# Reviewing a minibinder against a Marinoscillum acyl carrier protein

The target is an acyl carrier protein from Marinoscillum sp., and the binder is a 91-residue helical minibinder.

Target sequence: MITTAEIESLIKEMISKETGIRLTDMSSQSSFHQLGLDSVNSLFLLGDLEDALNLDIDPLSLYDNPTIESFSAYINDLQNARI

Starting binder sequence: NDDDENEIVFNPEAVATRRRIFSLSKKYVSGVYRYLKRKGKSEATVEKLDDLIFDPFDELKSAYLKGKSVKKVERLAGKVIDILLDFVKQN

The predicted pose of the binder on its target:
Amino acid sequence: MITTAEIESLIKEMISKETGIRLTDMSSQSSFHQLGLDSVNSLFLLGDLEDALNLDIDPLSLYDNPTIESFSAYINDLQNARI
Amino acid sequence: NDDDENEIVFNPEAVATRRRIFSLSKKYVSGVYRYLKRKGKSEATVEKLDDLIFDPFDELKSAYLKGKSVKKVERLAGKVIDILLDFVKQN
Repeated sequence: MITTAEIESLIKEMISKETGIRLTDMSSQSSFHQLGLDSVNSLFLLGDLEDALNLDIDPLSLYDNPTIESFSAYINDLQNARI
Repeated sequence: NDDDENEIVFNPEAVATRRRIFSLSKKYVSGVYRYLKRKGKSEATVEKLDDLIFDPFDELKSAYLKGKSVKKVERLAGKVIDILLDFVKQN
């Protein structure tokens, strides 16, 4: 189980790898929409997170939790509820 | 280029990528149906979604099964997901 801060770092790395956006140009308050993630980017982000964290993540959670910070908090809660 | 998108591609990396895209797309479809059920949406609302995604999803499935390019399968998956997200915003 990893911390919310570690989840944020992981998400930023995945977005950077997919889109080329520099880590220094993202903050925890960045929204996925403002970063320009399209539907395919979001698809891969979700799948990569599921694989990395061994979680089953509701695809609509990105809609409900549209910032790196809010989504990371959601993922952390999801890890805790899995037990 | 449409001709490049219709090219049949069998290398292992392309096969694995197309499979992943299709698998994740199915999860998105299922997720929206679960969302509608969780929110207590009517059968009429669910039927509207059925009507909207039937042809786009069939097109995606066909491209996946026929081994079309990763680019084509990505584009068709994006189309399905865009329809799903627009539907959720409006319903």

The site on the target consists of a helical stretch from Ser39 to Asp51, a loop from Asp56 to Asp58, and a second helical stretch from Pro59 to Tyr63. It mixes hydrophobic side chains with acidic ones, and the binder meets it with helices 2 and 4.

All structures here, and the effects of all sequence changes, come from computer prediction, not from measurement. Each variant is built on and compared with the reference, meaning the best design up to that point. Mutations are always in the binder.

## The surface from target Leu43 to Tyr63

The first variant combines Y28W, E74K and L85V, and it is a better predicted binder than the starting design. On helix 2, Tyr28 lies against the target's Leu43, Leu46 and Pro59, and the larger tryptophan ring keeps these partners while reaching Ser42 and Tyr63. On helix 4, Lys74 adds target Phe44 to the Val40 contact that glutamate made, and Val85 rests on target Tyr63 where leucine only grazed Leu60. Fuller coverage of the hydrophobic surface plausibly explains the gain, though the credit cannot be divided. All three mutations are carried forward.

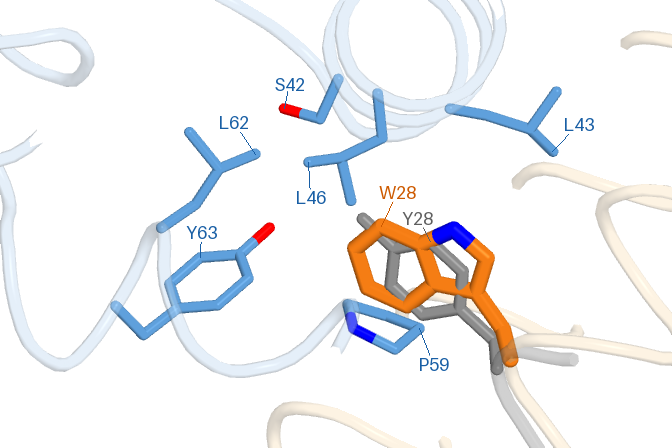
Y28W beside target Ser42, Leu43, Leu46, Pro59, Leu62 and Tyr63, with the old side chain in gray, the new one in orange and the target's residues in blue. Here and below, any dashes link polar atoms that lie close in one sampled model; a bond that most other predictions lack is treated as absent in the text.

G31A with Y35S outperforms the reference in silico. The binder's Gly31 has no lasting contact, whereas alanine sets a methyl group against target Pro59 and is generally more at home in a helix. Ser35 gives up most of the tyrosine's contact with target Leu60, so that contact appears dispensable. The pair becomes part of the reference.

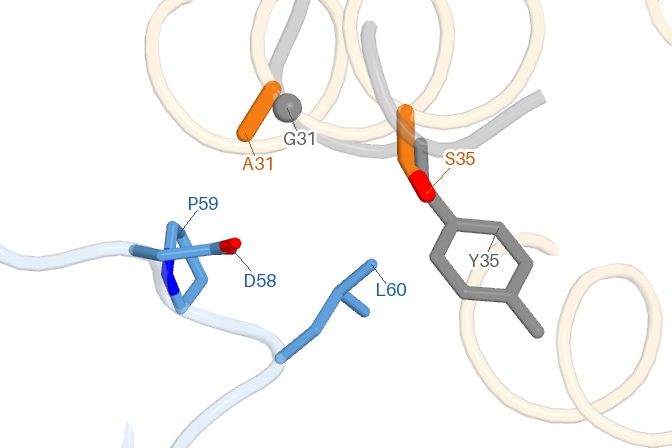
G31A and Y35S with target Asp58, Pro59 and Leu60.

A31I and I81T together make a far poorer predicted binder. Ile31 still meets target Pro59, so its extra bulk buys no new partner and may crowd the helices. Thr81, shorter and more polar than isoleucine, stays on target Ser39 but no longer reaches Leu43. Either could be responsible, and neither is kept.

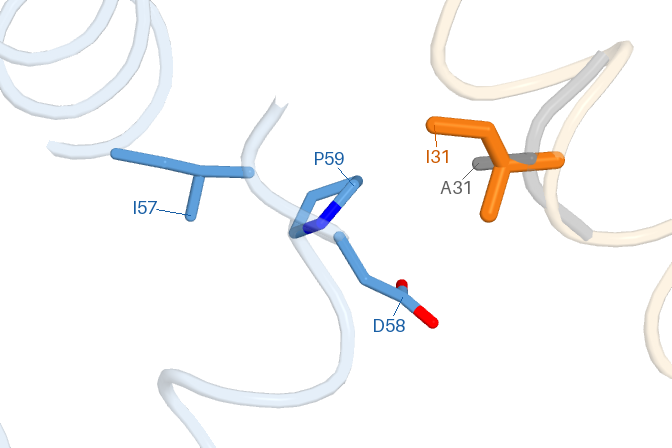
A31I with target Ile57, Asp58 and Pro59.

The combination of S25A and D50A is predicted to be harmful. The binder's residue 25 only brushes target Leu43 as either serine or alanine, and its residue 50, on helix 3, has no steady contact with the target. Binder Trp28 does lose Leu43, which hints at an indirect shift, but the mutated residues' own contacts do not explain the result. The reference stands.

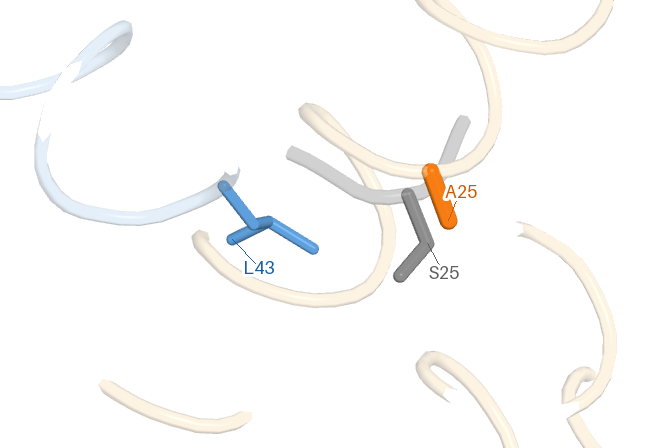
S25A next to target Leu43.

With V32A and V85I, the design is a much better predicted binder. Binder residue 32 remains at the fringe of target Leu60, and residue 85 remains on Tyr63. The visible difference is at binder Trp28, which gains a hydrogen bond to target Tyr63. A smaller residue one helical turn from the tryptophan may let the helix settle, but neither mutation is tested alone. This variant is the new reference.

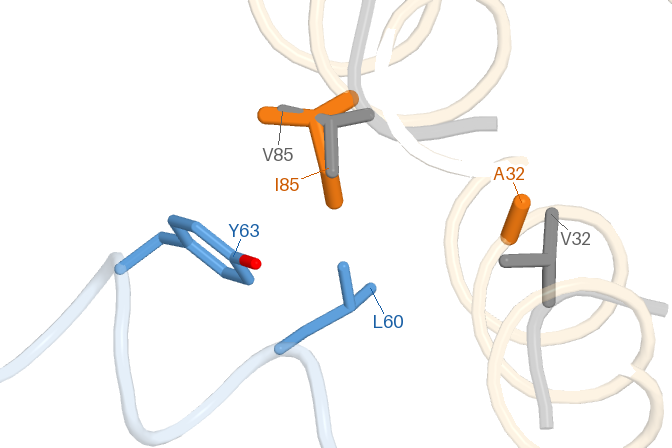
V85I and V32A with target Leu60 and Tyr63.

## Around target Val40 and Phe44

The variant carrying I21F and L24A underperforms severely in silico, and no reliable bound arrangement is found for it. In the reference, binder Ile21 sits on target Phe44, while Leu24 covers Leu43 and Gly47. A rigid aromatic ring may not fit the first space, and alanine may leave the second underfilled, but without a trustworthy structure these are conjectures. Both mutations are dropped.

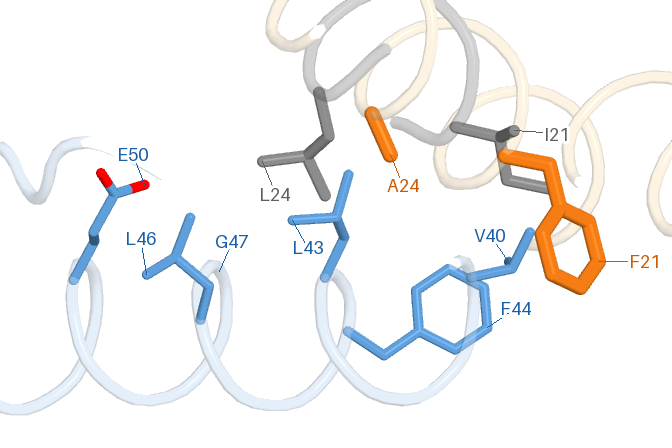
L24A and I21F with target Val40, Leu43, Phe44, Leu46, Gly47 and Glu50.

K74R and D82E, both on helix 4, are predicted to be very harmful. Arg74 forms salt bridges with the target's Glu18 and Asp38 and retains Val40, but it leaves Phe44. Glu82, one methylene longer than aspartate, loses the hydrogen bond to target Ser39. Contacts along helix 2 also rearrange, and Trp28 loses its hydrogen bond to the target. New salt bridges evidently do not guarantee a better prediction, and the reference keeps Lys74 and Asp82.

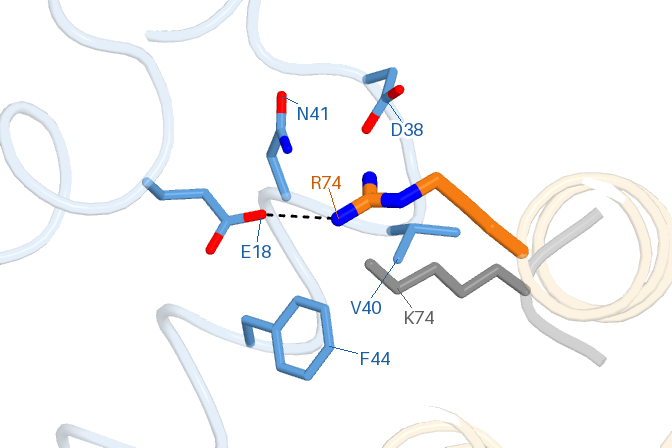
K74R among target Glu18, Asp38, Val40, Asn41 and Phe44.

## Around target Asp58, Pro59 and Leu60

Pairing A31E with R38Q gives a far poorer predicted binder. Binder Ala31 now lies against both Pro59 and Leu60 of the target. Glutamate keeps only Pro59 and brings a negative charge close to target Asp56 and Asp58, so repulsion is a likely contributor. Gln38 gives up the arginine's marginal contact with Asp58, and binder Trp28 comes away from target Tyr63. The variant is set aside.

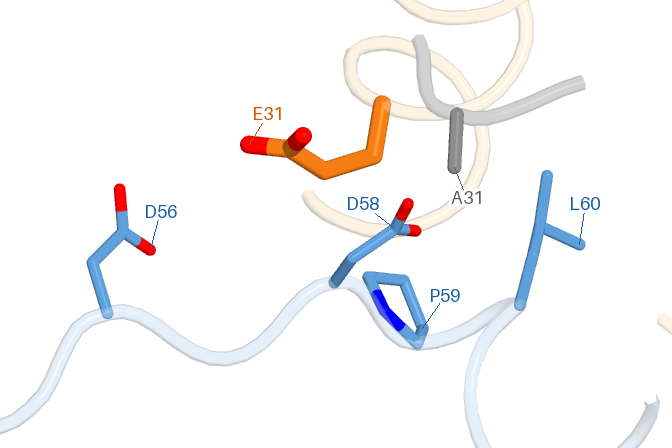
A31E near target Asp56, Asp58, Pro59 and Leu60.

The triple mutation W28Y, A31Y and R34K also underperforms by a wide margin in silico. Returning to tyrosine at binder position 28 forfeits target Ser42 and Tyr63, including the hydrogen bond. Tyr31 hydrogen-bonds to target Asp56 and lies on Asp58 and Pro59, but leaves Leu60. Lys34 does not maintain the arginine's salt bridge with Asp58. The new contacts apparently cannot offset these losses, and nothing is carried forward.

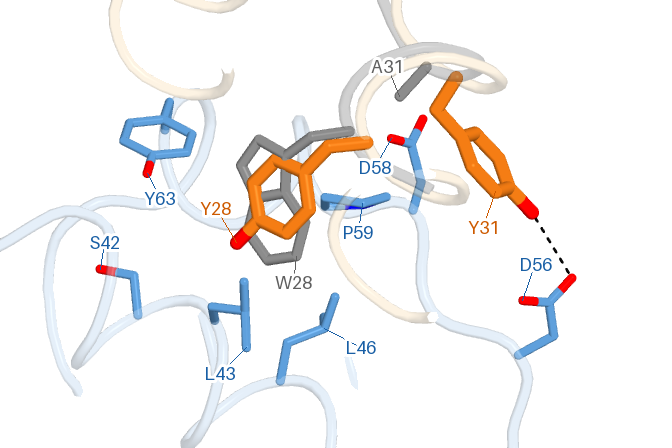
W28Y and A31Y with target Ser42, Leu43, Leu46, Asp56, Asp58, Pro59 and Tyr63.

A32L, I81V and V88T are predicted to be strongly harmful as a set. Binder residues 32 and 88 merely skim target Leu60 before and after. Val81 loses target Leu43, just as threonine did, which suggests that this position needs the reach of isoleucine. The hydrogen bond from binder Trp28 to target Tyr63 disappears too, possibly because residue 32 is bulky again. The reference is unchanged.

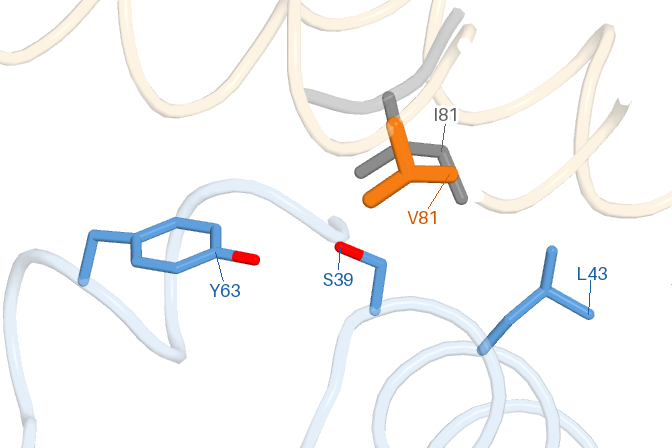
I81V with target Ser39, Leu43 and Tyr63.

## Helix 2 along the acidic edge

Introducing R20F, K27M and V88T makes a much poorer predicted binder, with no dependable placement on the target. In the reference, binder Arg20 pairs with target Asp48 and Asp51 and hydrogen-bonds to the backbone of Gly47, while Lys27 pairs with Glu50 and Asp56. Phenylalanine and methionine can make none of these bonds. Their loss seems a likelier cause than the peripheral change at residue 88, and all three mutations are discarded.

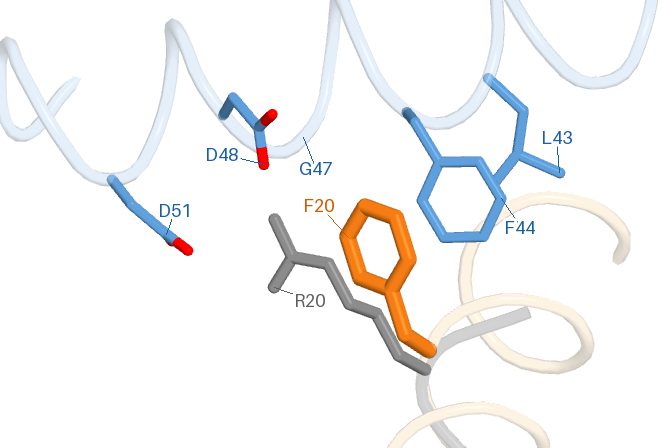
R20F, with the variant laid onto the earlier design's pose, beside target Leu43, Phe44, Gly47, Asp48 and Asp51.

S25G, A31V and I85V together underperform heavily in silico, and again the complex cannot be modelled with confidence. Glycine at binder position 25 may loosen helix 2, and a branched valine at 31 may be too wide where alanine meets target Pro59 and Leu60. Residue 85 has already touched target Tyr63 as a valine in earlier references, making it the less obvious suspect. The reference is retained.

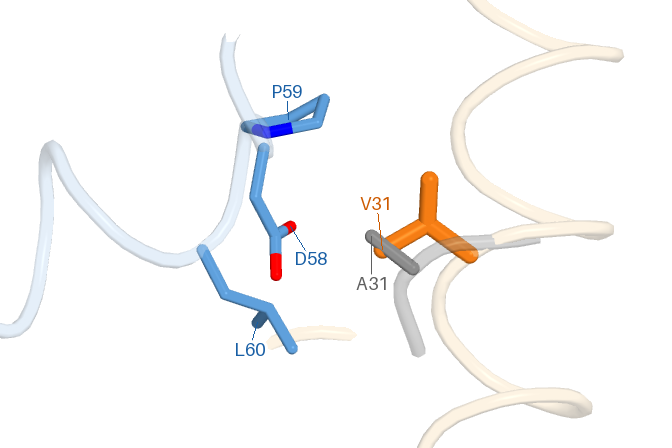
A31V with target Asp58, Pro59 and Leu60.

K27A with A31M is likewise predicted to be very harmful and yields no credible bound structure. Alanine at binder position 27 cannot form the lysine's salt bridges to target Glu50 and Asp56, and methionine puts a long side chain against the Pro59 region. Every variant that enlarges Ala31 fares badly, although each carries other mutations too. Neither change is adopted.

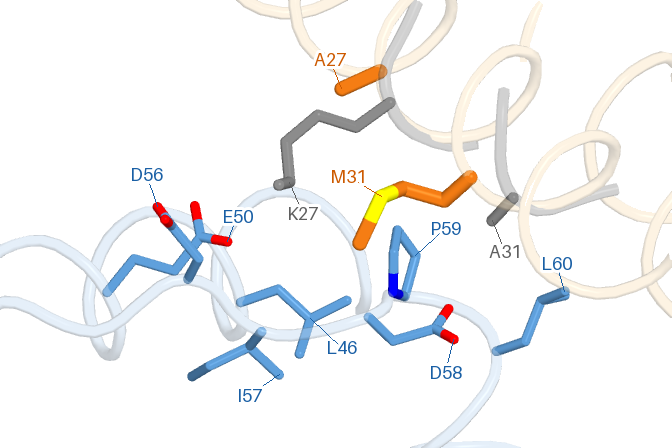
A31M and K27A with target Leu46, Glu50, Asp56, Ile57, Asp58, Pro59 and Leu60.

## Over target Leu43 and Gly47

The L24N and S35R variant is predicted to be harmless, performing about as well as the reference. Binder Asn24 keeps target Leu43 but loses Gly47, and Trp28 loses its hydrogen bond to target Tyr63. Meanwhile, binder Arg35 lies on target Leu60 and pairs with Asp64, and binder Arg38 pairs with Asp58. Gains and losses may cancel, or both positions may simply tolerate these residues. With no advantage, the variant does not replace the reference.

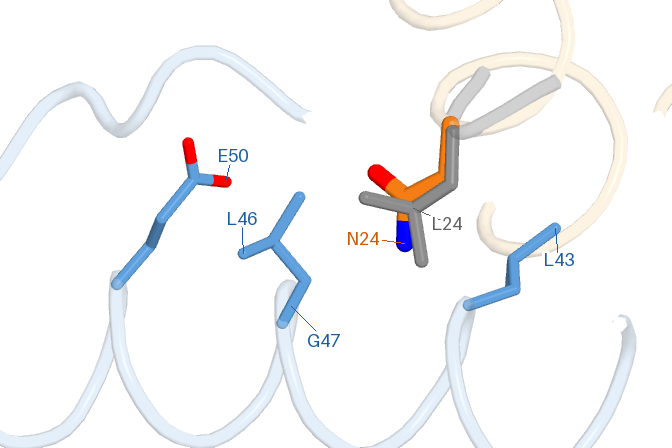
L24N with target Leu43, Leu46, Gly47 and Glu50.

R20H, L24G and R34W produce a far poorer predicted binder. His20 touches target Phe44 and Gly47 but lacks the arginine's salt bridges and backbone hydrogen bond. Gly24 hardly reaches target Leu43, and Trp34 loses the salt bridge with Asp58. Binder Trp28 also shifts away from target Ser42 and Leu43 toward Leu60. Charge pairing and packing deteriorate together, so no single cause stands out, and the mutations are left behind.

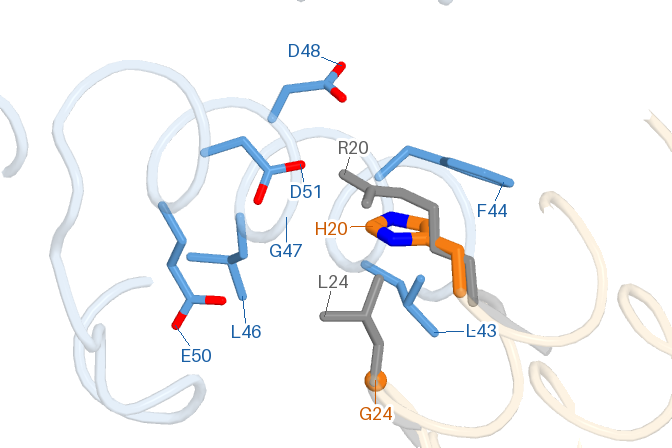
R20H and L24G with target Leu43, Phe44, Leu46, Gly47, Asp48, Glu50 and Asp51.

Combining L24M with D82N is predicted to be highly harmful. Locally little seems amiss: Met24 adds target Leu46 to the leucine's contacts, and Asn82 keeps the hydrogen bond to target Ser39. However, binder Trp28 loses target Leu43 and Leu46 along with its hydrogen bond to Tyr63. Methionine may be intruding on the tryptophan's space, though the charge removed at position 82 could also matter. The reference keeps Leu24 and Asp82.

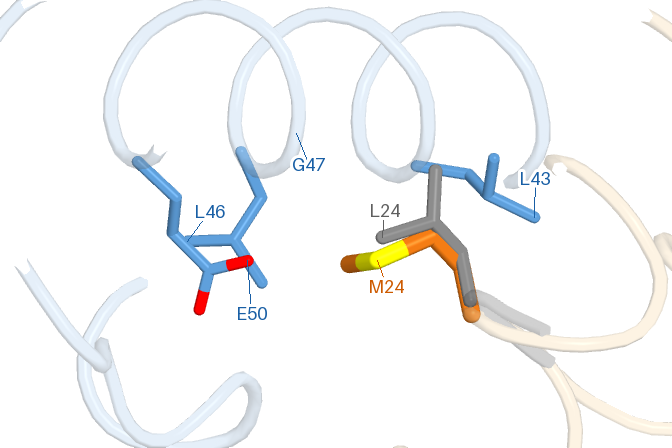
L24M with target Leu43, Leu46, Gly47 and Glu50.

## Helix 4 at target Tyr63

D4E with I85V outperforms the reference in silico. Binder residue 4, on helix 1, makes no steady contact with the target in either form, and Val85 rests on target Tyr63 as isoleucine does. Binder Lys27 loses target Pro59, but nothing in the contacts accounts for the gain. The result does suggest that isoleucine at 85 was not essential to the earlier improvement with V32A. Both mutations are kept.

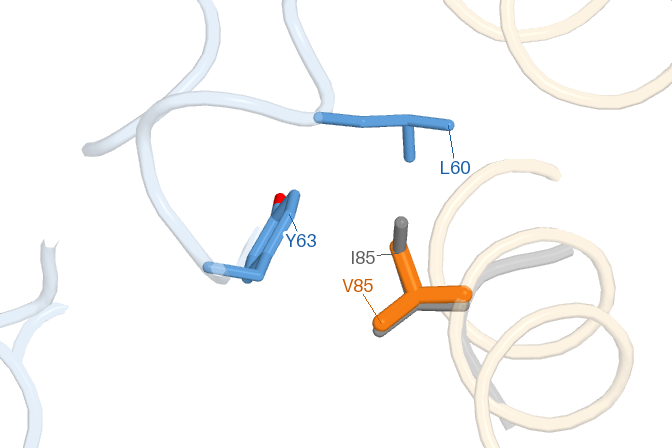
I85V with target Leu60 and Tyr63.

## What the predictions favor at this site

The variant with D4E and I85V is the best design overall, a far better predicted binder than the start, with a confidently modelled interface. Its net mutations are D4E, Y28W, G31A, V32A, Y35S, E74K and L85V.

Final binder sequence: NDDEENEIVFNPEAVATRRRIFSLSKKWVSAAYRSLKRKGKSEATVEKLDDLIFDPFDELKSAYLKGKSVKKVKRLAGKVIDILVDFVKQN

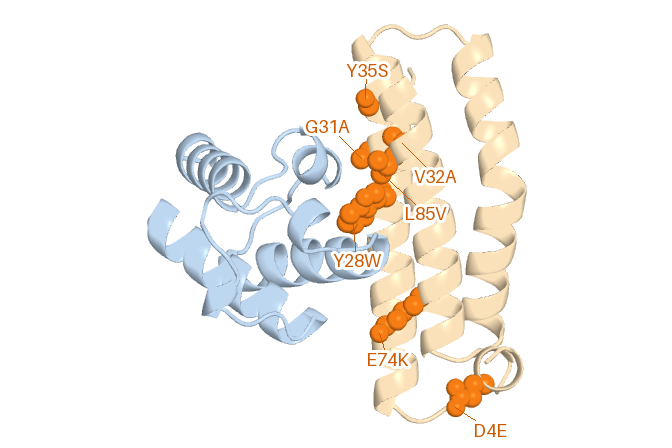
The final complex, with the target in pale blue, the binder in pale orange and side chains that differ from the start as orange spheres.

Because every variant changes several residues, these preferences are inferences from combinations. At the center, the predictions favor tryptophan at binder position 28, spanning target Ser42, Leu43, Leu46, Pro59, Leu62 and Tyr63 and hydrogen-bonding to Tyr63. Small residues suit the next helical turn, with alanine at 31 against target Pro59 and Leu60, and alanine at 32.

Medium-sized aliphatic residues complete the packing: binder Ile21 on target Phe44, Leu24 on Leu43 and Gly47, Ile81 on Ser39 and Leu43, and valine or isoleucine at 85 on Tyr63. Asparagine is tolerated at 24 when accompanied by Arg35. Helix 4 also contributes Lys74 against target Val40 and Phe44, and Asp82 hydrogen-bonded to Ser39.

Along the acidic edge, the predictions favor long, positively charged side chains: binder Arg20 for target Asp48 and Asp51, Lys27 for Glu50 and Asp56, and Arg34 for Asp58. They disfavor removing those charges, placing bulk or negative charge at 31, shortening Ile81, cutting Leu24 down to alanine or glycine, and adding contacts that come at the expense of Trp28's packing.